Scientist: A histidine sits next to a proline in a helix, close to a strand: that is our site on a putative esterase from Eubacteriales.

The target sequence is MIHETTLRARYGETDQMGIIYHPNYYVYFEIGRTEFLREMGGMSYKDMEDAGIMLPIVETHCRYRIPARYDDCLIVKTGIKDMTVARISFSYQLVRAEDGEILAEGETVSAFTNKEGRPVNLKKFNPEIYDKLFSFKTKAV

The starting minibinder is RRPRSLEVFFQLPNGGYVRIEMDNFDGYTKEHLERNLEYVKRHGFKDPNYRAIAEFLEKAIAELS

Predicted complex (target, then binder):
Amino acid sequence: MIHETTLRARYGETDQMGIIYHPNYYVYFEIGRTEFLREMGGMSYKDMEDAGIMLPIVETHCRYRIPARYDDCLIVKTGIKDMTVARISFSYQLVRAEDGEILAEGETVSAFTNKEGRPVNLKKFNPEIYDKLFSFKTKAV
Amino acid sequence: RRPRSLEVFFQLPNGGYVRIEMDNFDGYTKEHLERNLEYVKRHGFKDPNYRAIAEFLEKAIAELS
């Protein structure tokens, strides 16, 4: 399952020349991931936390290709790349809507932990949430 | 004259890591990268991704020097 989130790059996210600062791409990925979970999974990060499941990020990858600019209409394409009982990986593609160019690509890996930060086996800890998320896993290219 | 690919690997305190790469420098000026580094430093390093991005930017600036 691939979810598309549309957003517009804002002036406060750019330098004086209108180029988006590098850390803000991670914010775009976070928005895409959050909306994926809400729309496809029917749950927010808060719902996960209320169920006792924390999702600390343990790995990130970002490949910067073409600078995003102020007022670009951006599409964040988000999917679950892989999932085990211990971890979930999301993939991201940041696309400029006007011409379809891929501006950046990313990946995040989150561990499943309890509120104390200790790893959990999600299938044992909450099989309903595990099975739901696993059903949205995309085939990798 | 294709720009050289740049990759940074930064280990996080929690045992994880951040991998950052850029395979196209044509859209970036040294000035933008320097301002980007200032932006990252002003926001501090409470977020470990910001520290990894700062290291990446320092290396990218050196490549354009």
């Amino acid at each position: 399952m691939i979810h598309e989130t549309t957003l517009r790059a804002r002036y406060g996210e750019t330098d004086q020349m209108g180029i988006i600062y590098h850390p803000n791409y991670y914010v775009y990925f976070e928005i895409g991931r959050t909306e994926f979970l809400r729309e496809m999974g029917g749950m927010s990060y808060k719902d996960m936390e209320d169920a006792g499941i924390m999702l600390p990020i343990v790995e990130t990858h970002c490949r910067y290709r073409i600078p995003a600019r102020y007022d670009d209409c951006l599409i964040v394409k988000t999917g679950i790349k892989d999932m085990t009982v211990a971890r979930i990986s999301f993939s991201y593609q940041l696309v400029r809507a006007e011409d379809g160019e891929i501006l950046a690509e990313g990946e995040t890996v989150s561990a499943f932990t309890n509120k104390e930060g200790r790893p959990v086996n999600l299938k044992k800890f909450n099989p309903e949430i595990y099975d739901k998320l696993f059903s949205f896993k995309t085939k990798a290219v | 004259r294709r720009p050289r690919s740049l990759e940074v690997f930064f280990q996080l305190p929690n045992g994880g890591y951040v991998r950052i790469e850029m395979d196209n420098f044509d859209g970036y000026t040294k000035e933008h990268l320097e301002r980007n580094l200032e932006y990252v430093k002003r926001h501090g390093f409470k977020d470990p991704n910001y520290r990894a991005i700062a290291e990446f930017l320092e290396k990218a600036i050196a490549e354009l020097s």

Colleague: All structures and binding effects here are computed, not measured. Each variant changes the best binder so far, the incumbent, and only improvements carry forward.

Scientist: How would you label asparagine 14 to phenylalanine, arginine 19 to lysine, glutamate 21 to arginine and tyrosine 28 to tryptophan?

Colleague: Detrimental, as predicted. Binder Glu21 originally forms a salt bridge with target Arg63, so arginine might be repelled, but the variant's placement is too uncertain to tell.

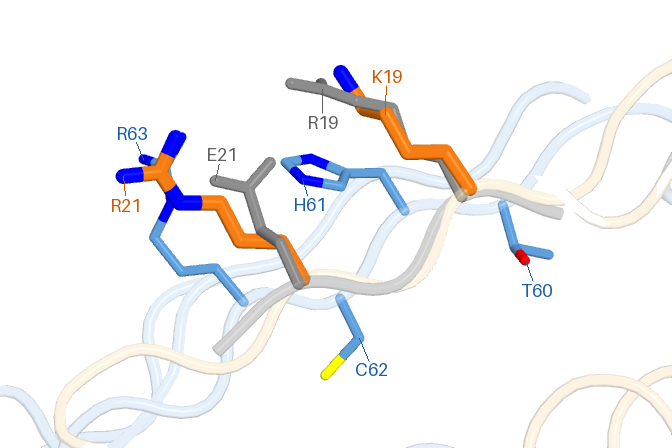
Glutamate 21 to arginine and arginine 19 to lysine, overlaid on the earlier pose near target His61 and Arg63, with old side chains gray, new ones orange and target residues blue. Each close-up shows one of several predicted models, with close polar atoms joined by dashes; the description keeps to bonds found in a majority of the models.

Scientist: What follows from glycine 16 to methionine, asparagine 49 to isoleucine and isoleucine 53 to leucine?

Colleague: Enhanced predicted binding, giving a new incumbent. Glycine only grazes target Val58, whereas methionine rests against both Ile57 and Val58. Isoleucine keeps asparagine's contact with target Tyr26, and leucine adds target Tyr64. Extra nonpolar contact may explain the shared gain.

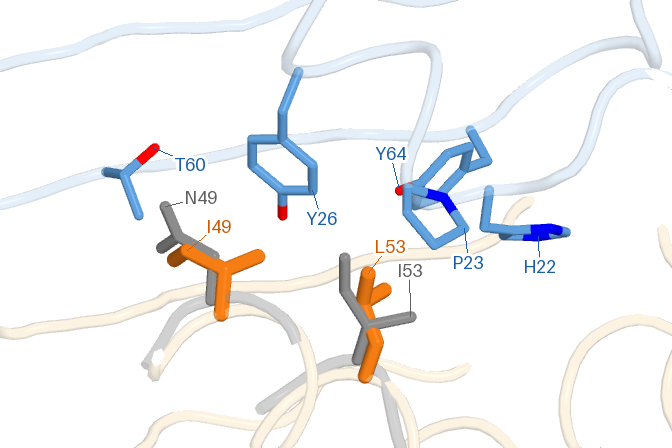
Isoleucine 53 to leucine and asparagine 49 to isoleucine, near target Tyr26 and Tyr64.

Scientist: Does tyrosine 17 to isoleucine leave affinity intact?

Colleague: No, predicted affinity actually increases, and the change stays. Both residues make backbone hydrogen bonds with target Val58 and Thr60 and touch Glu59. The contacts show no gain, though isoleucine's branched side chain may favor the strand shape.

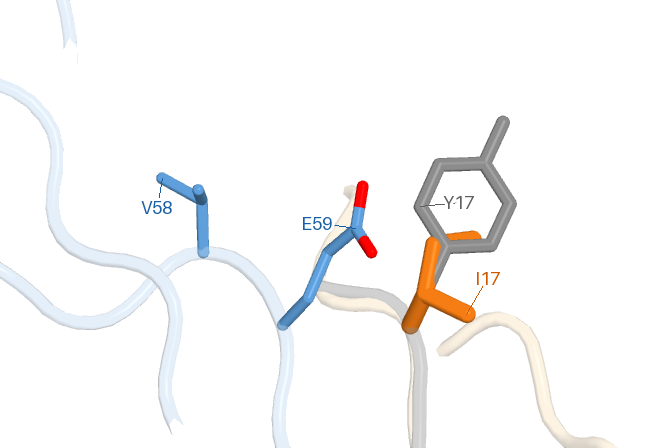
Tyrosine 17 to isoleucine, beside target Val58 and Glu59.

Scientist: What label fits glycine 27 to leucine?

Colleague: Neutral, by prediction. This loop position gains contact with target Ile66 and Pro67, apparently to little effect, so glycine stays.

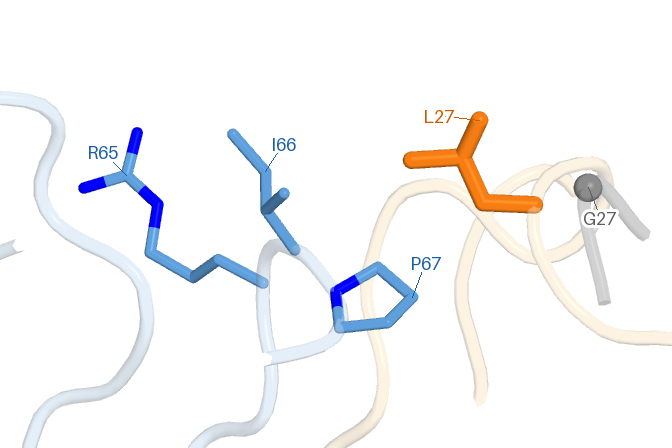
Glycine 27 to leucine, near target Ile66 and Pro67.

Scientist: Summarise isoleucine 17 to threonine, valine 18 to isoleucine, arginine 19 to histidine and aspartate 23 to glutamine.

Colleague: Reduced binding is predicted. Histidine adds a hydrogen bond to target His61, but threonine stops touching target Glu59, and uncharged glutamine forfeits aspartate's salt bridges to target Arg63 and Arg65. Those losses may dominate.

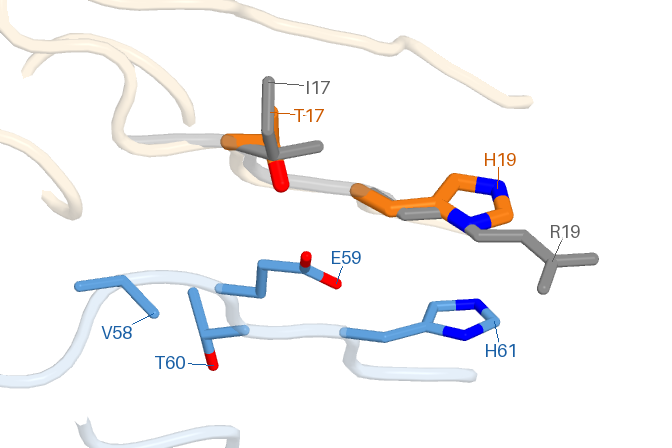
Arginine 19 to histidine and isoleucine 17 to threonine, near target Glu59 and His61.

Scientist: Is affinity preserved with leucine 57 to phenylalanine?

Colleague: It actually rises in the prediction, making this the incumbent. On the binder's second helix, leucine hardly reaches target His22, while the larger aromatic ring settles against it, probably improving the fit.

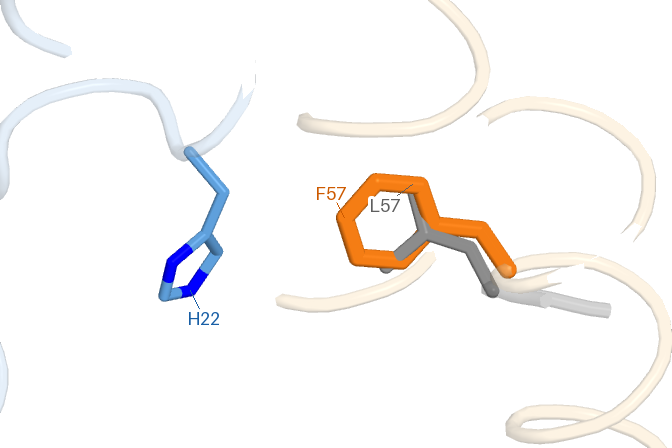
Leucine 57 to phenylalanine, beside target His22.

Scientist: Your verdict on isoleucine 17 to valine, asparagine 36 to lysine and tyrosine 39 to alanine?

Colleague: Predicted to be detrimental. Valine keeps the strand contacts, so suspicion falls on the binder's first helix. Lysine loses asparagine's hydrogen bond to the target His22 backbone, and alanine loses tyrosine's contacts with target Pro23 and Asn24.

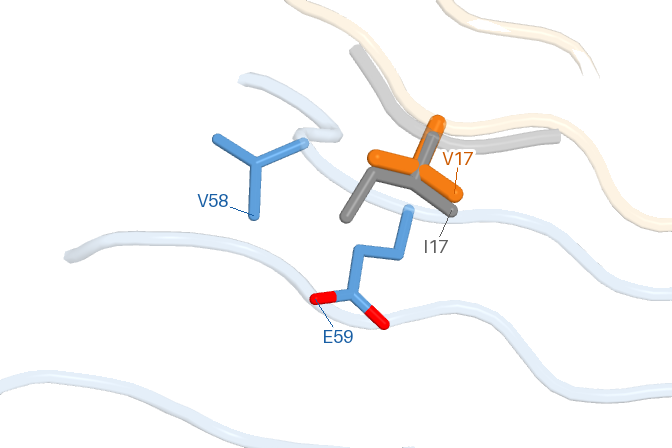
Isoleucine 17 to valine, beside target Val58 and Glu59.

Scientist: What comes of isoleucine 17 to valine, glutamate 21 to aspartate, tyrosine 28 to phenylalanine and arginine 42 to methionine?

Colleague: Greatly reduced predicted binding. Yet aspartate gains a salt bridge to target Arg63, phenylalanine touches more of the target, and methionine loses only a glancing contact with target Tyr21. The contacts don't explain this drop.

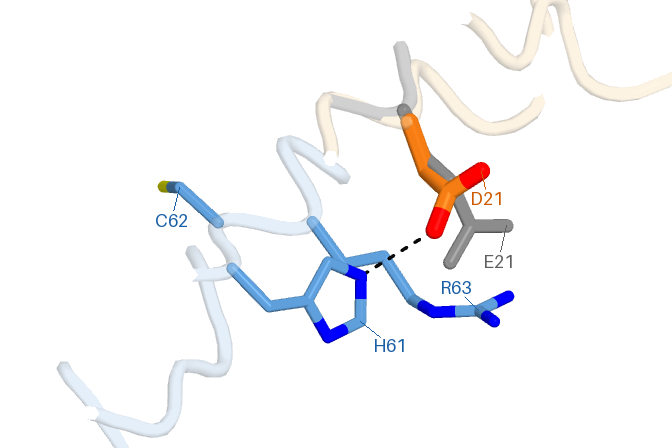
Glutamate 21 to aspartate, near target His61 and Arg63.

Scientist: Does affinity survive valine 18 to leucine?

Colleague: No, predicted affinity drops. Leucine keeps valine's contact with target Thr60 and adds Tyr26, but may crowd that space or suit the strand less well.

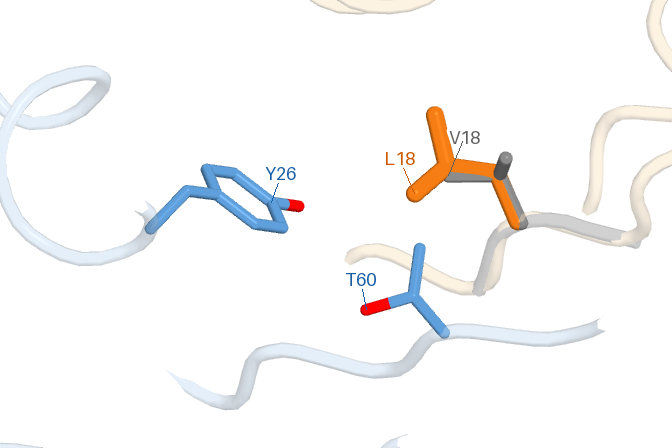
Valine 18 to leucine, near target Tyr26 and Thr60.

Scientist: How do you class threonine 29 to serine, leucine 33 to phenylalanine and arginine 35 to asparagine?

Colleague: Beneficial in the prediction, so all are kept. The first two positions make no stable target contact, and asparagine gives up arginine's salt bridge to target Asp15, merely brushing Tyr21. The contacts leave the gain unexplained.

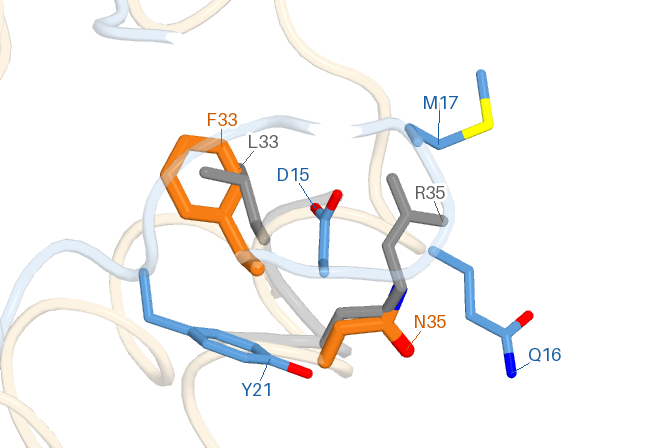
Arginine 35 to asparagine and leucine 33 to phenylalanine, near target Asp15 and Tyr21.

Scientist: And the consequence of serine 5 to proline?

Colleague: Reduced computed binding. Neither residue holds onto the target, but binder His32 and Asn36 stop packing against target His22, and binder Tyr39 loses its hydrogen bond to target Asn24. Stiffening this loop may act indirectly.

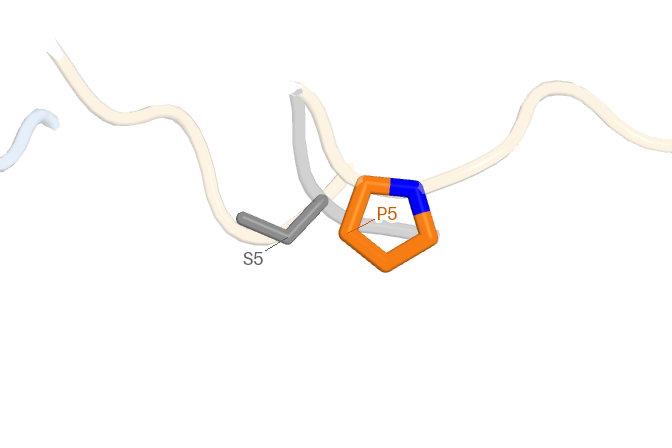
Serine 5 to proline, with no target residue close enough to draw.

Scientist: Is affinity unchanged by glutamate 7 to lysine, histidine 43 to arginine, phenylalanine 45 to leucine and lysine 46 to glutamate?

Colleague: No, predicted affinity increases, and this becomes the incumbent. Only the long arginine gains a direct contact, a hydrogen bond to target Asn24. Binder Ile49 and Phe57 also pick up target Ile57 and Pro23, respectively. No single change can claim the credit.

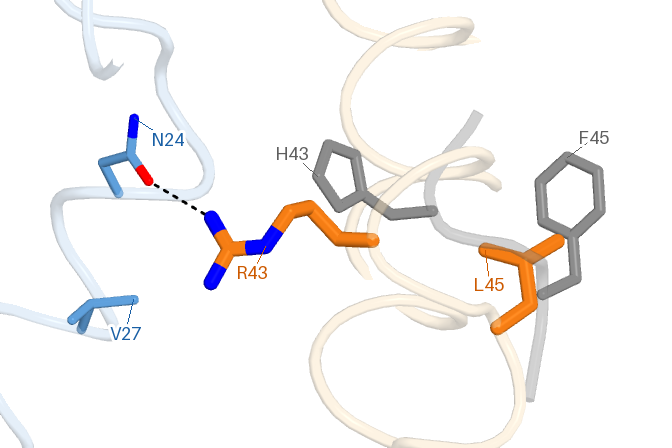
Histidine 43 to arginine and phenylalanine 45 to leucine, near target Asn24 and Val27.

Scientist: Which label suits serine 5 to proline, proline 13 to glutamate and arginine 51 to glutamine?

Colleague: Detrimental, the prediction says. None of these positions steadily touches the target, but binder Met22 and Asn36 lose packing against target His22, echoing the earlier proline variant.

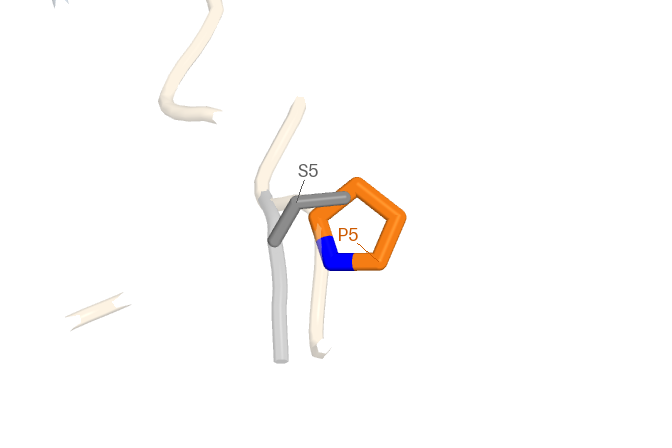
Serine 5 to proline, with no target residue in drawing range.

Scientist: Sum up asparagine 24 to tyrosine, tyrosine 39 to valine, tyrosine 50 to phenylalanine and phenylalanine 57 to glycine.

Colleague: Weaker predicted binding. Binder positions 24 and 50 keep their contacts, but valine abandons target Tyr21, Pro23 and Asn24, and glycine scarcely meets target His22. Losing those two rings probably uncovers the target's helix.

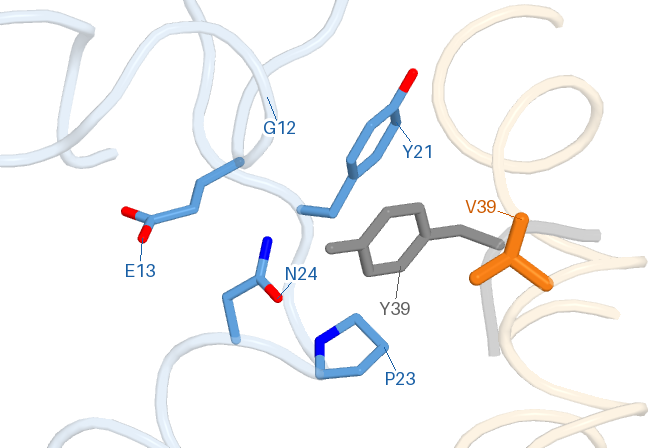
Tyrosine 39 to valine, near target Tyr21, Pro23 and Asn24.

Scientist: Does affinity hold with glutamate 21 to alanine, isoleucine 49 to asparagine and phenylalanine 57 to lysine?

Colleague: No, predicted affinity falls sharply, and the binder shifts. Alanine loses the hydrogen bond to target His61, asparagine lets go of target Ile57 and Thr60, and lysine leaves target His22 and Pro23 for Tyr21. Polar replacements may suit these packing sites poorly.

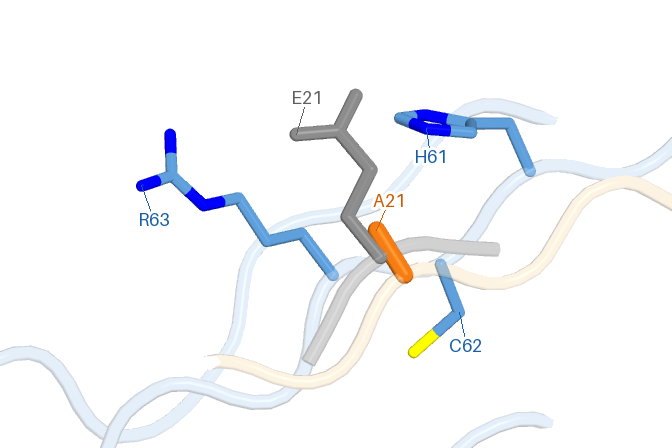
Glutamate 21 to alanine, near target His61 and Arg63.

Scientist: How would you rate valine 18 to histidine, glutamate 21 to tryptophan and arginine 43 to asparagine?

Colleague: Strongly detrimental, as modelled. Histidine trades packing on target Thr60 for a hydrogen bond, tryptophan loses glutamate's bond to target His61, and the shorter asparagine misses target Asn24. Any of these could contribute.

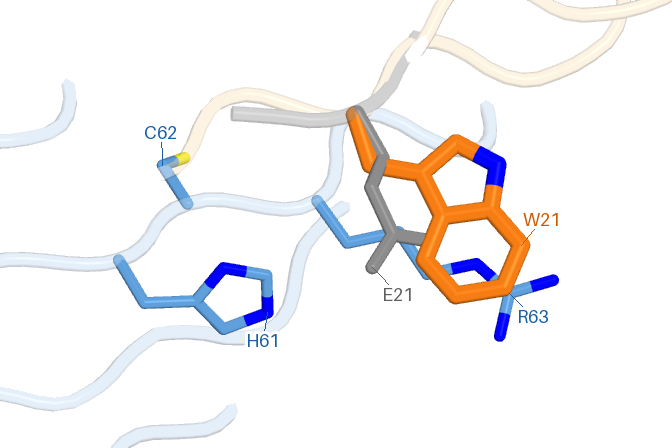
Glutamate 21 to tryptophan, near target His61 and Arg63.

Scientist: What is the effect of arginine 19 to alanine, isoleucine 49 to leucine and phenylalanine 57 to leucine?

Colleague: Much weaker predicted binding. Alanine keeps the strand pairing, but binder Leu49 retains only target Tyr26, and binder Leu57 just skims target His22. Shape seems to matter as well as hydrophobicity.

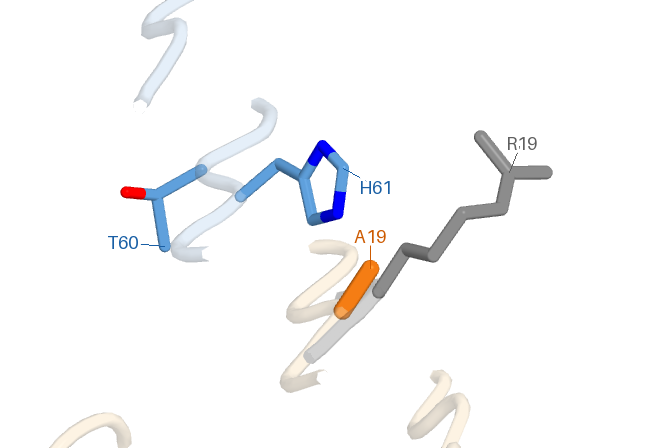
Arginine 19 to alanine, beside target Thr60 and His61.

Scientist: Is affinity intact after isoleucine 17 to valine, tyrosine 28 to asparagine, tyrosine 39 to lysine and leucine 53 to tyrosine?

Colleague: No, predicted affinity drops steeply. Asparagine loses target Pro67, and lysine loses target Pro23 and Asn24. The new tyrosine adds target His22 and a hydrogen bond to Tyr64, but its bulk may displace binder His32, which leaves target His22.

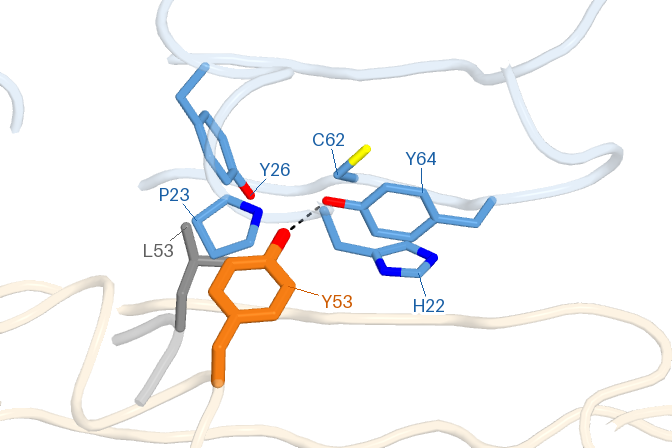
Leucine 53 to tyrosine, near target His22, Tyr26 and Tyr64.

Scientist: What label goes with arginine 51 to glutamine alone?

Colleague: Predicted neutral, so arginine stays. Neither residue has a lasting target contact, suggesting that the earlier variant containing this change suffers from its other changes.

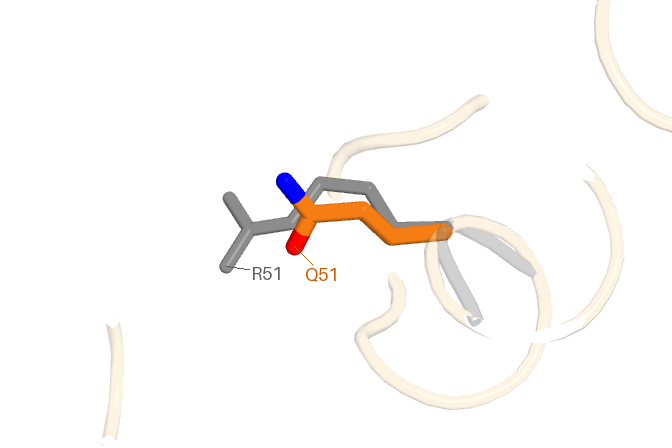
Arginine 51 to glutamine, with no target residue near enough to show.

Scientist: Which design is best overall?

Colleague: The incumbent, predicted to bind far better than the start, with a confidently modelled interface: RRPRSLKVFFQLPNGMIVRIEMDNFDGYSKEHFENNLEYVKRRGLEDPIYRALAEFFEKAIAELS

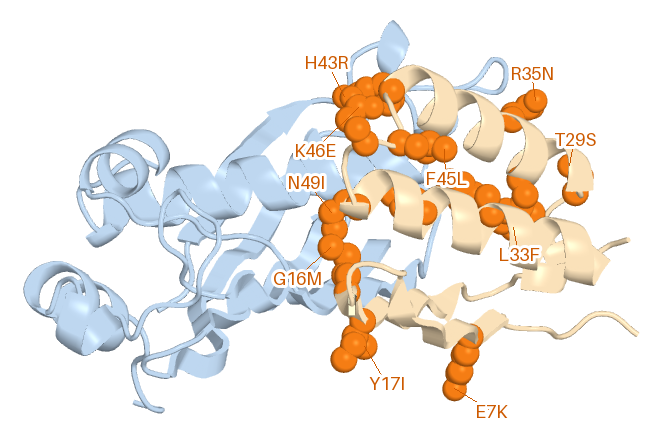
The final complex, target pale blue and binder pale orange, with side chains that differ from the start as orange spheres.

Scientist: So what does this target want?

Colleague: The predictions favor a binder strand paired with the target's backbone from Val58 to Tyr64. It carries nonpolar Met16, branched Ile17 and Val18, and acidic Glu21 and Asp23 facing target His61 and Arg63.

They also favor covering the target's helix: binder Phe57 and Tyr39 lay rings against target His22 and Pro23 between them, while binder Ile49 and Leu53 meet target Tyr26. Binder His32 and Asn36 hydrogen-bond to target His22, and binder Tyr39 and Arg43 to target Asn24. Some of these preferences rest only on grouped changes.

In the binder, the predictions argue against proline at 5, leucine at 18 and, less certainly, replacing Glu21 or the rings at 39 and 57. Extra contacts alone do not guarantee better predicted binding.